# Fitting a nanobody to a cytidyltransferase-like domain

The site on this cytidyltransferase-like domain-containing protein from Candidatus Nealsonbacteria posed a mixed chemical problem. A binder had to cover hydrophobic side chains between a helix and a strand, satisfy the strand's backbone, and accommodate nearby charges of both signs. All structures were computed, and every outcome reflects a prediction of the interface rather than a measurement.

Target: MASIKYLADNRHKMKRLVLAGGIFDVIHIGHINYFKKAKSLGDTLAVHITEGKSFFNAKKRAAAISAIKFVDFVFIAPGDFCDKNILKKLKPDILMLNDGPDKFDCKGTVVFRKYF

Starting nanobody: QVQLQESGGGLVAAGGSLRLSCAASGNTSSIAVMGWYRQAPGKERELVASIFSDGDTRYADSVKGRFTISRDNAKNTVYLAMASLKPEDTAVYYCAALDGFYRGGILYLSEGSEYWGQGTQVTVSS

The predicted pose of the binder on its target:
Amino acid sequence: MASIKYLADNRHKMKRLVLAGGIFDVIHIGHINYFKKAKSLGDTLAVHITEGKSFFNAKKRAAAISAIKFVDFVFIAPGDFCDKNILKKLKPDILMLNDGPDKFDCKGTVVFRKYF
Amino acid sequence: QVQLQESGGGLVAAGGSLRLSCAASGNTSSIAVMGWYRQAPGKERELVASIFSDGDTRYADSVKGRFTISRDNAKNTVYLAMASLKPEDTAVYYCAALDGFYRGGILYLSEGSEYWGQGTQVTVSS
């Protein structure tokens, strides 16, 4: 698990940075596929563990996600996945939206699977 | 929706070349990433190359220097030029596309927004 300051200080080493995010309370295959796809789009995958109603606390959720081989970094931070201050500090190249129950639409609308 | 049609596969001798094409049709204006995956018998599907709408390209280590991905935006077509082919390149090659948009220099993508072609067989004989 890494701090936002550590990630920002080391951003230059990350090349194409993909940012993924969500609550990730109980891990299932859908989460694994999400991280696998996200990692394939860049050189470094960082995962934002967001706040929200959950069975496991944020440290336990972050520890579980840190064990996944596709995930390079995990951080816990207040705010939504698309938090403007986080994006300014990390400057990711790609923001990988989540279509599962933890999904956020950074435009303020819900992304429905049938749009495609 | 988006439909993807691959062509250009076939049988080729080791050391030879092929060029795969993937024509996209339908509502293609929001496609942000296109690419090629391959799947050999008994193996997992793996990314071969991708091209982003800003022109950036990515390649699997196993094909760097031998394969080149390119796009003709006027034709909504993506190409995979394959040179110095090896028997281990034998696989079904699939074209894929992923919807997305740029905002503030960041590419926003959604995992549930991908389209796949039917695949084209590439066979490299020794």

Numbering runs sequentially along each chain, without an antibody scheme. Initially, binder CDR3 paired with the backbone of target D93, L95 and L97, CDR2 met target R16, L41 and D43, and the framework reached target K36 and K37. Each mutant was compared with its parent, the best design up to that point.

## 1. R58Y+L98K

Binder R58 in CDR2 formed a salt bridge with target D43 and lay against R16 and G42, while binder L98 in CDR3 touched target L41. The mutant ranked far worse, with no reliable docking. Losing the bridge or placing a charge beside leucine could each have been responsible.

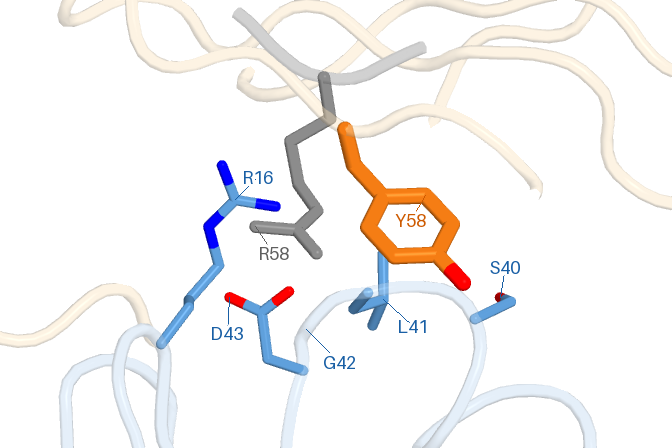
R58Y near target R16, L41, G42 and D43, with the old side chain gray, the new one orange and target residues blue. These views use one predicted model apiece and draw its polar contacts as dashes; only those that persist from model to model count as bonds in the text.

## 2. V33W+D54S

Binder V33 in CDR1 had no consistent partner, and D54 in CDR2 grazed target R16. This pair outperformed the starting design in silico and became the parent. Binder W33 reached target L41, plausibly burying more hydrophobic surface, while S54 only brushed target Y115. Other contacts rearranged too, so neither mutation could claim the gain alone.

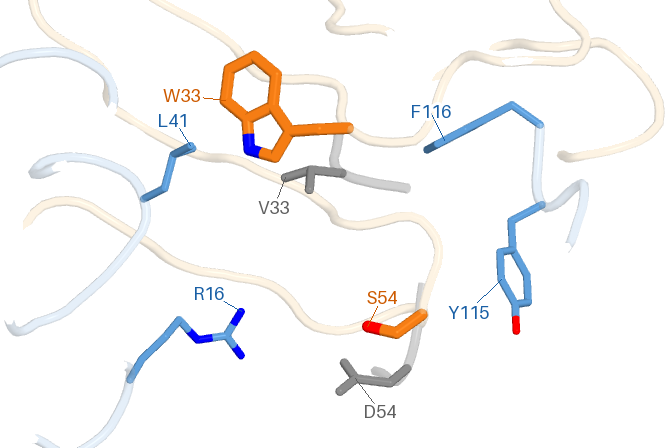
V33W+D54S with target R16, L41, Y115 and F116.

## 3. S29T+G105S

Binder S29 in CDR1 made no lasting contact, and G105 in CDR3 skimmed target P92 and D93. The changes were predicted to be neutral, and the parent stayed. Both new side chains remained peripheral, with T29 grazing target R113 and K114, and S105 grazing target D93.

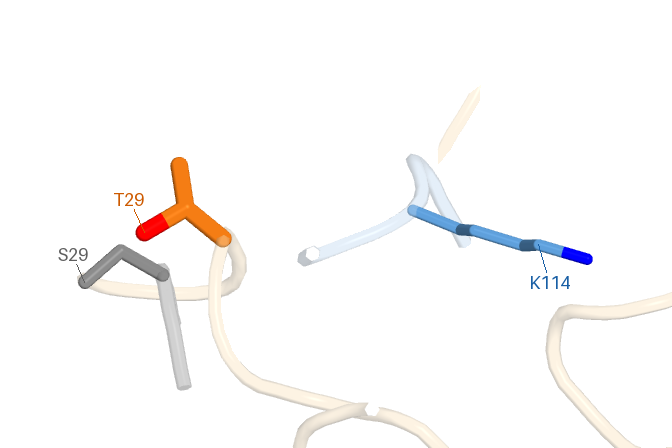
S29T beside target K114.

## 4. R58D+L109K

Binder R58 bridged to target D43, while L109 in CDR3 rested on target I94 and hydrogen-bonded to the backbone of L95 and L97. The mutant was predicted to destabilize the complex severely, and no convincing pose emerged. Aspartate may have repelled target D43, and lysine probably suited the hydrophobic strand poorly.

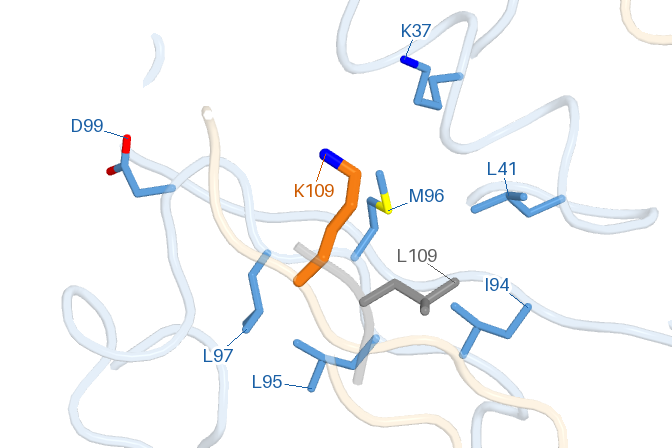
L109K, overlaid on the parent's pose, near target L41 and I94 through L97.

## 5. I51L+G100I

Binder I51 in CDR2 and G100 in CDR3 only brushed target F116 and F112, respectively. The pair was predicted to be strongly deleterious, leaving the binding mode uncertain. Such faint contacts did not explain the loss, although a branched residue in place of glycine might have distorted the loop.

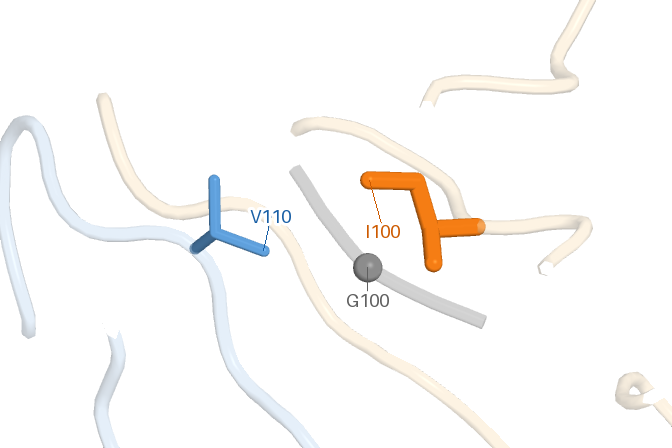
G100I near target V110.

## 6. Y108F+E111F

In CDR3, Y108 lay on target L95 and L97, while E111 touched target Y34 and M96 and bonded to the L97 backbone. The mutant ranked better and became the parent. Binder F108 kept the same partners, and F111 retained the glutamate's contacts while adding target N33 and K37. An aromatic ring likely suited this partly hydrophobic spot between helix and strand better than a carboxylate.

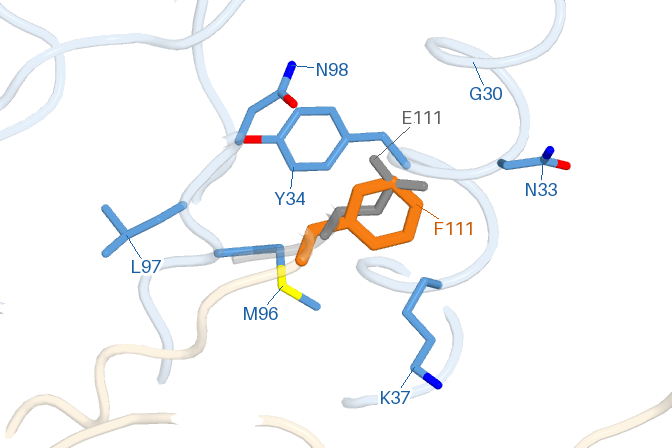
E111F among target N33, Y34, K37, M96 and L97.

## 7. R58H+L109F

Binder R58 engaged target D43 and the G42 backbone, and L109 sat on target I94. This combination underperformed in silico. Binder F109 kept the strand pairing and added target L41 and M96, but H58 merely grazed target S40. The extra packing apparently could not repay the lost polar interactions.

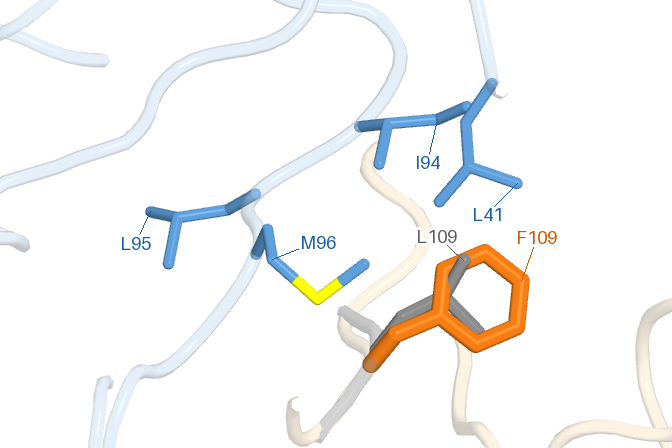
L109F with target L41, I94, L95 and M96.

## 8. D99P+F108Y

Binder D99 in CDR3 had no steady partner, while F108 covered target L95 and L97. The mutations were predicted to be tolerated, without displacing the parent. Binder P99 found no partner either, and Y108 kept both leucines and added target C106. This reversion hinted that E111F had supplied the earlier gain, though D99P clouded the comparison.

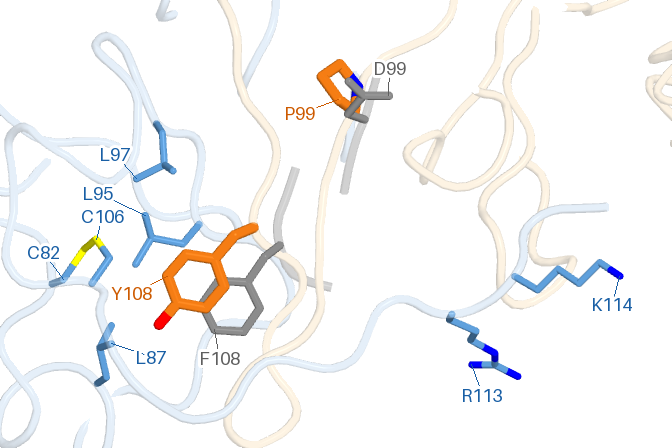
D99P+F108Y with target residues including L95, L97 and C106.

## 9. R103L+L107K

Within CDR3, R103 grazed target T109, and L107 paired with the backbone of target D93 and L95. The mutant ranked worse. Binder L103 still grazed target T109 and K107 kept the pairing, but binder F52 and D56 lost their contacts with target R16. The new positive charge may have disturbed that arginine.

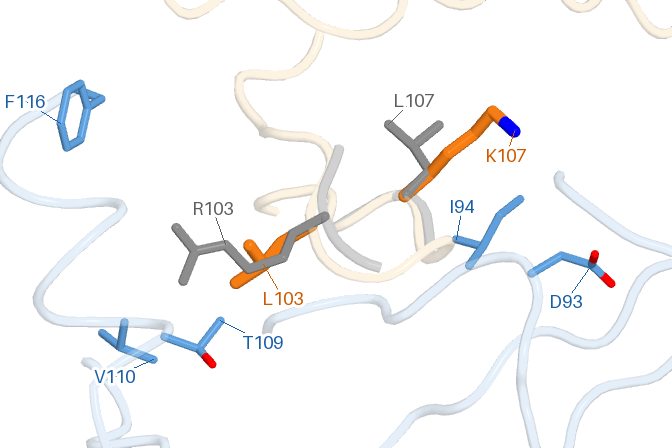
R103L+L107K with target D93, I94 and T109.

## 10. R58N+L109V

Binder R58 again started against target G42 and D43, and L109 against target I94. The substitutions were predicted to be damaging. Binder V109 preserved the backbone bonds and also touched target L41 and M96, whereas N58 barely reached target S40. As with histidine, the missing salt bridge seemed the likelier cause.

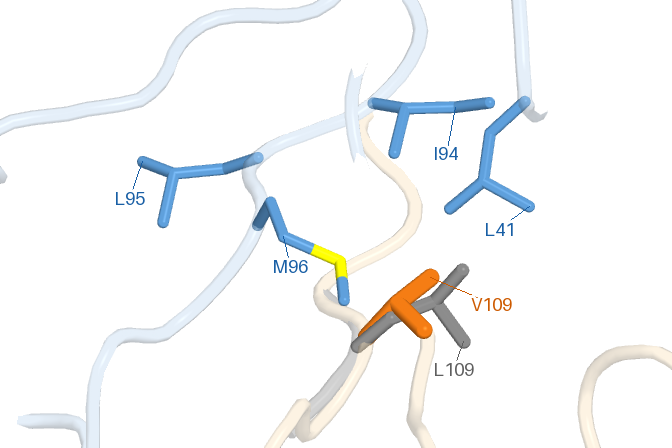
L109V against target L41, I94, L95 and M96.

## 11. R103S+S110G

Binder R103 lightly touched target T109, and S110, also in CDR3, hydrogen-bonded to target D99. The result underperformed the parent in silico. Binder S103 skimmed target V111, and G110 made only glancing contacts with target L97, D99 and P101. Removing the hydroxyl cost a hydrogen bond and may have loosened the loop.

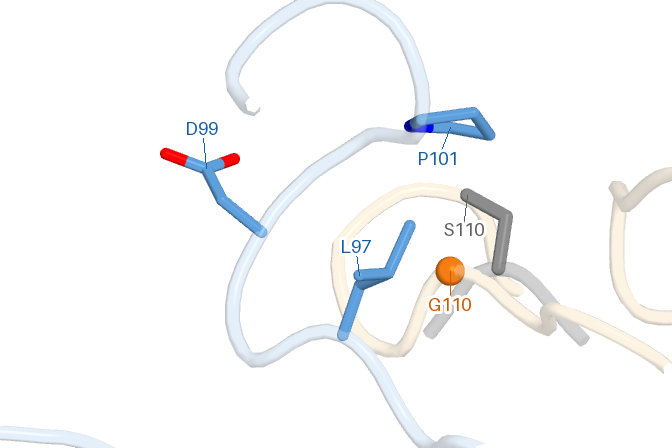
S110G near target L97, D99 and P101.

## 12. W33V+S110D

Binder W33 leaned on target K37 and L41, while S110 bonded to target D99. The mutant ranked about level with the parent, which was retained. Binder V33 scarcely touched target L41, and D110 gained a salt bridge to target R113 despite sitting near the like-charged target D99. Either gains offset losses, or the tryptophan mattered little.

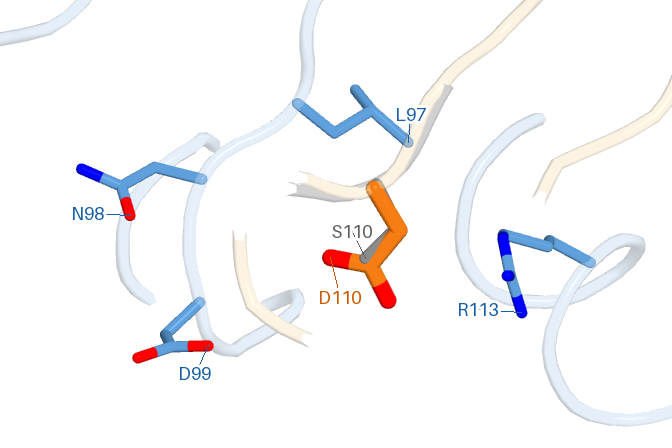
S110D with target D99 and R113.

## 13. F52W+R103W

Binder F52 in CDR2 nestled against target R16, L41 and I94, while R103 just reached target T109. The pair ranked far worse, and the nanobody shifted position. Binder W52 now met target P101, and W103 lay on target N33, Y34 and K37. The first indole may have overfilled its site, or the second may have favored a competing pose.

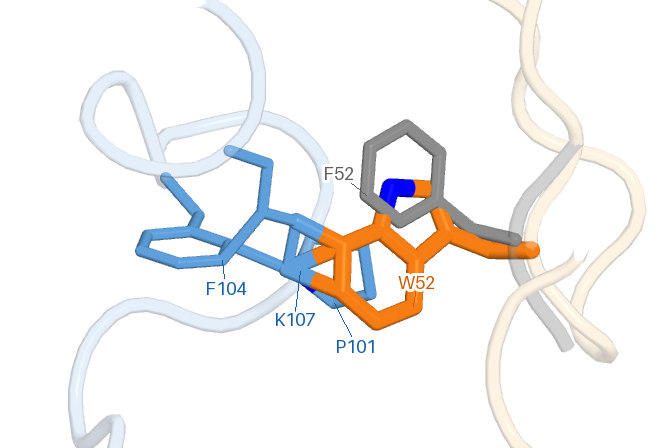
F52W near target P101, F104 and K107, with the parent overlaid on the new pose.

## 14. M34Q+Y102V

Neither binder M34 in CDR1 nor Y102 in CDR3 contacted the target consistently. Together the mutations were predicted to be beneficial, and this mutant became the parent. The replacements made no steady contact either, but the binder G112 backbone gained a hydrogen bond to target D99. An indirect effect on loop shape was possible, though the contacts left the gain largely unexplained.

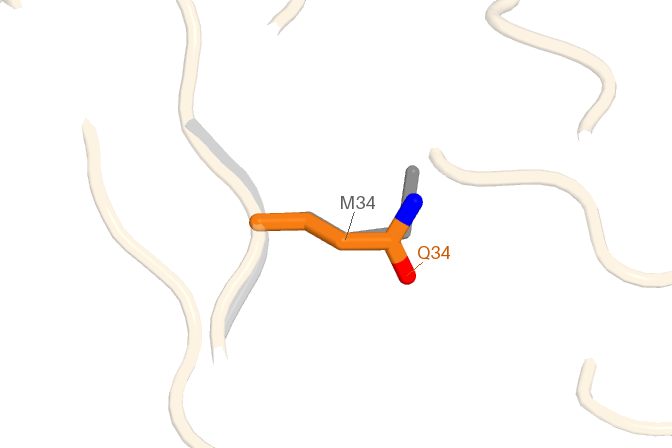
M34Q, with no target residue close enough to be drawn.

## 15. R58E+L107K

Binder R58 contacted target R16, G42 and D43, while L107 paired with the strand and touched target I94. The mutant was predicted to destabilize the complex. Binder E58 formed a salt bridge with target R16 but lost G42 and D43, and K107 kept its strand contacts while bringing positive charge near target R16. Either the exchange of bridges or that repulsion could have hurt.

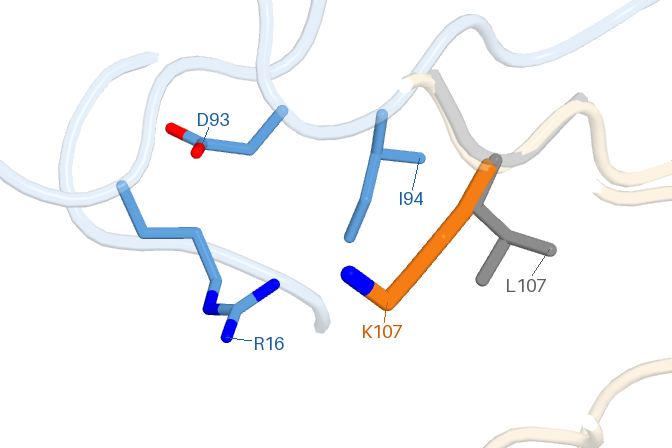
L107K beside target R16, D93 and I94.

## The final design

The best design was mutant 14, carrying V33W+M34Q+D54S+Y102V+Y108F+E111F. It ranked far better than the start, with a confidently predicted interface.

Final nanobody: QVQLQESGGGLVAAGGSLRLSCAASGNTSSIAWQGWYRQAPGKERELVASIFSSGDTRYADSVKGRFTISRDNAKNTVYLAMASLKPEDTAVYYCAALDGFVRGGILFLSFGSEYWGQGTQVTVSS

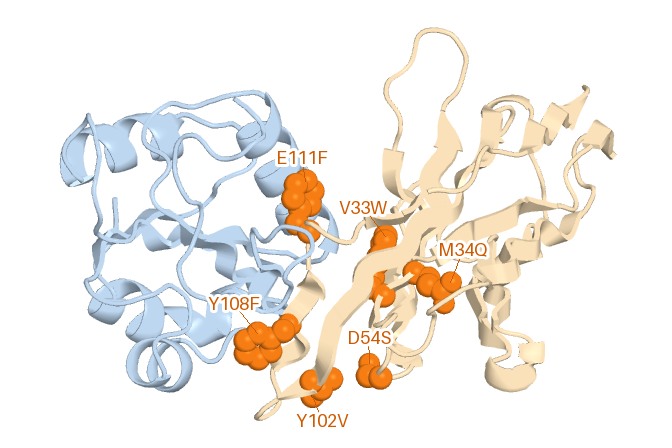
The final complex, with the target pale blue, the binder pale orange and mutated side chains as orange spheres.

## What the target wants

The predictions favored a CDR3 that paired with the target strand through the backbone of binder 107, 109 and 111, and covered it with hydrophobic side chains at 106 through 109. Binder 108 accepted phenylalanine or tyrosine. The best design placed phenylalanine at binder 111, against target Y34 and M96, and at 52, against target R16 and I94. Tryptophan at binder 33 added packing but appeared replaceable.

Around this core, the predictions favored matched polar groups: binder R58 for target D43, binder D56 for target R16, binder E44 for target K36, and binder Y37 and E114 for target K37. Binder 110 seemed to prefer a polar side chain, serine or aspartate.

Every mutant replacing binder R58 ranked lower, as did those with lysine at binder 98, 107 or 109. The same went for replacing binder R103 and for mutants containing F52W, S110G or I51L+G100I. These are changes to avoid provisionally, since each was tested only as part of a pair.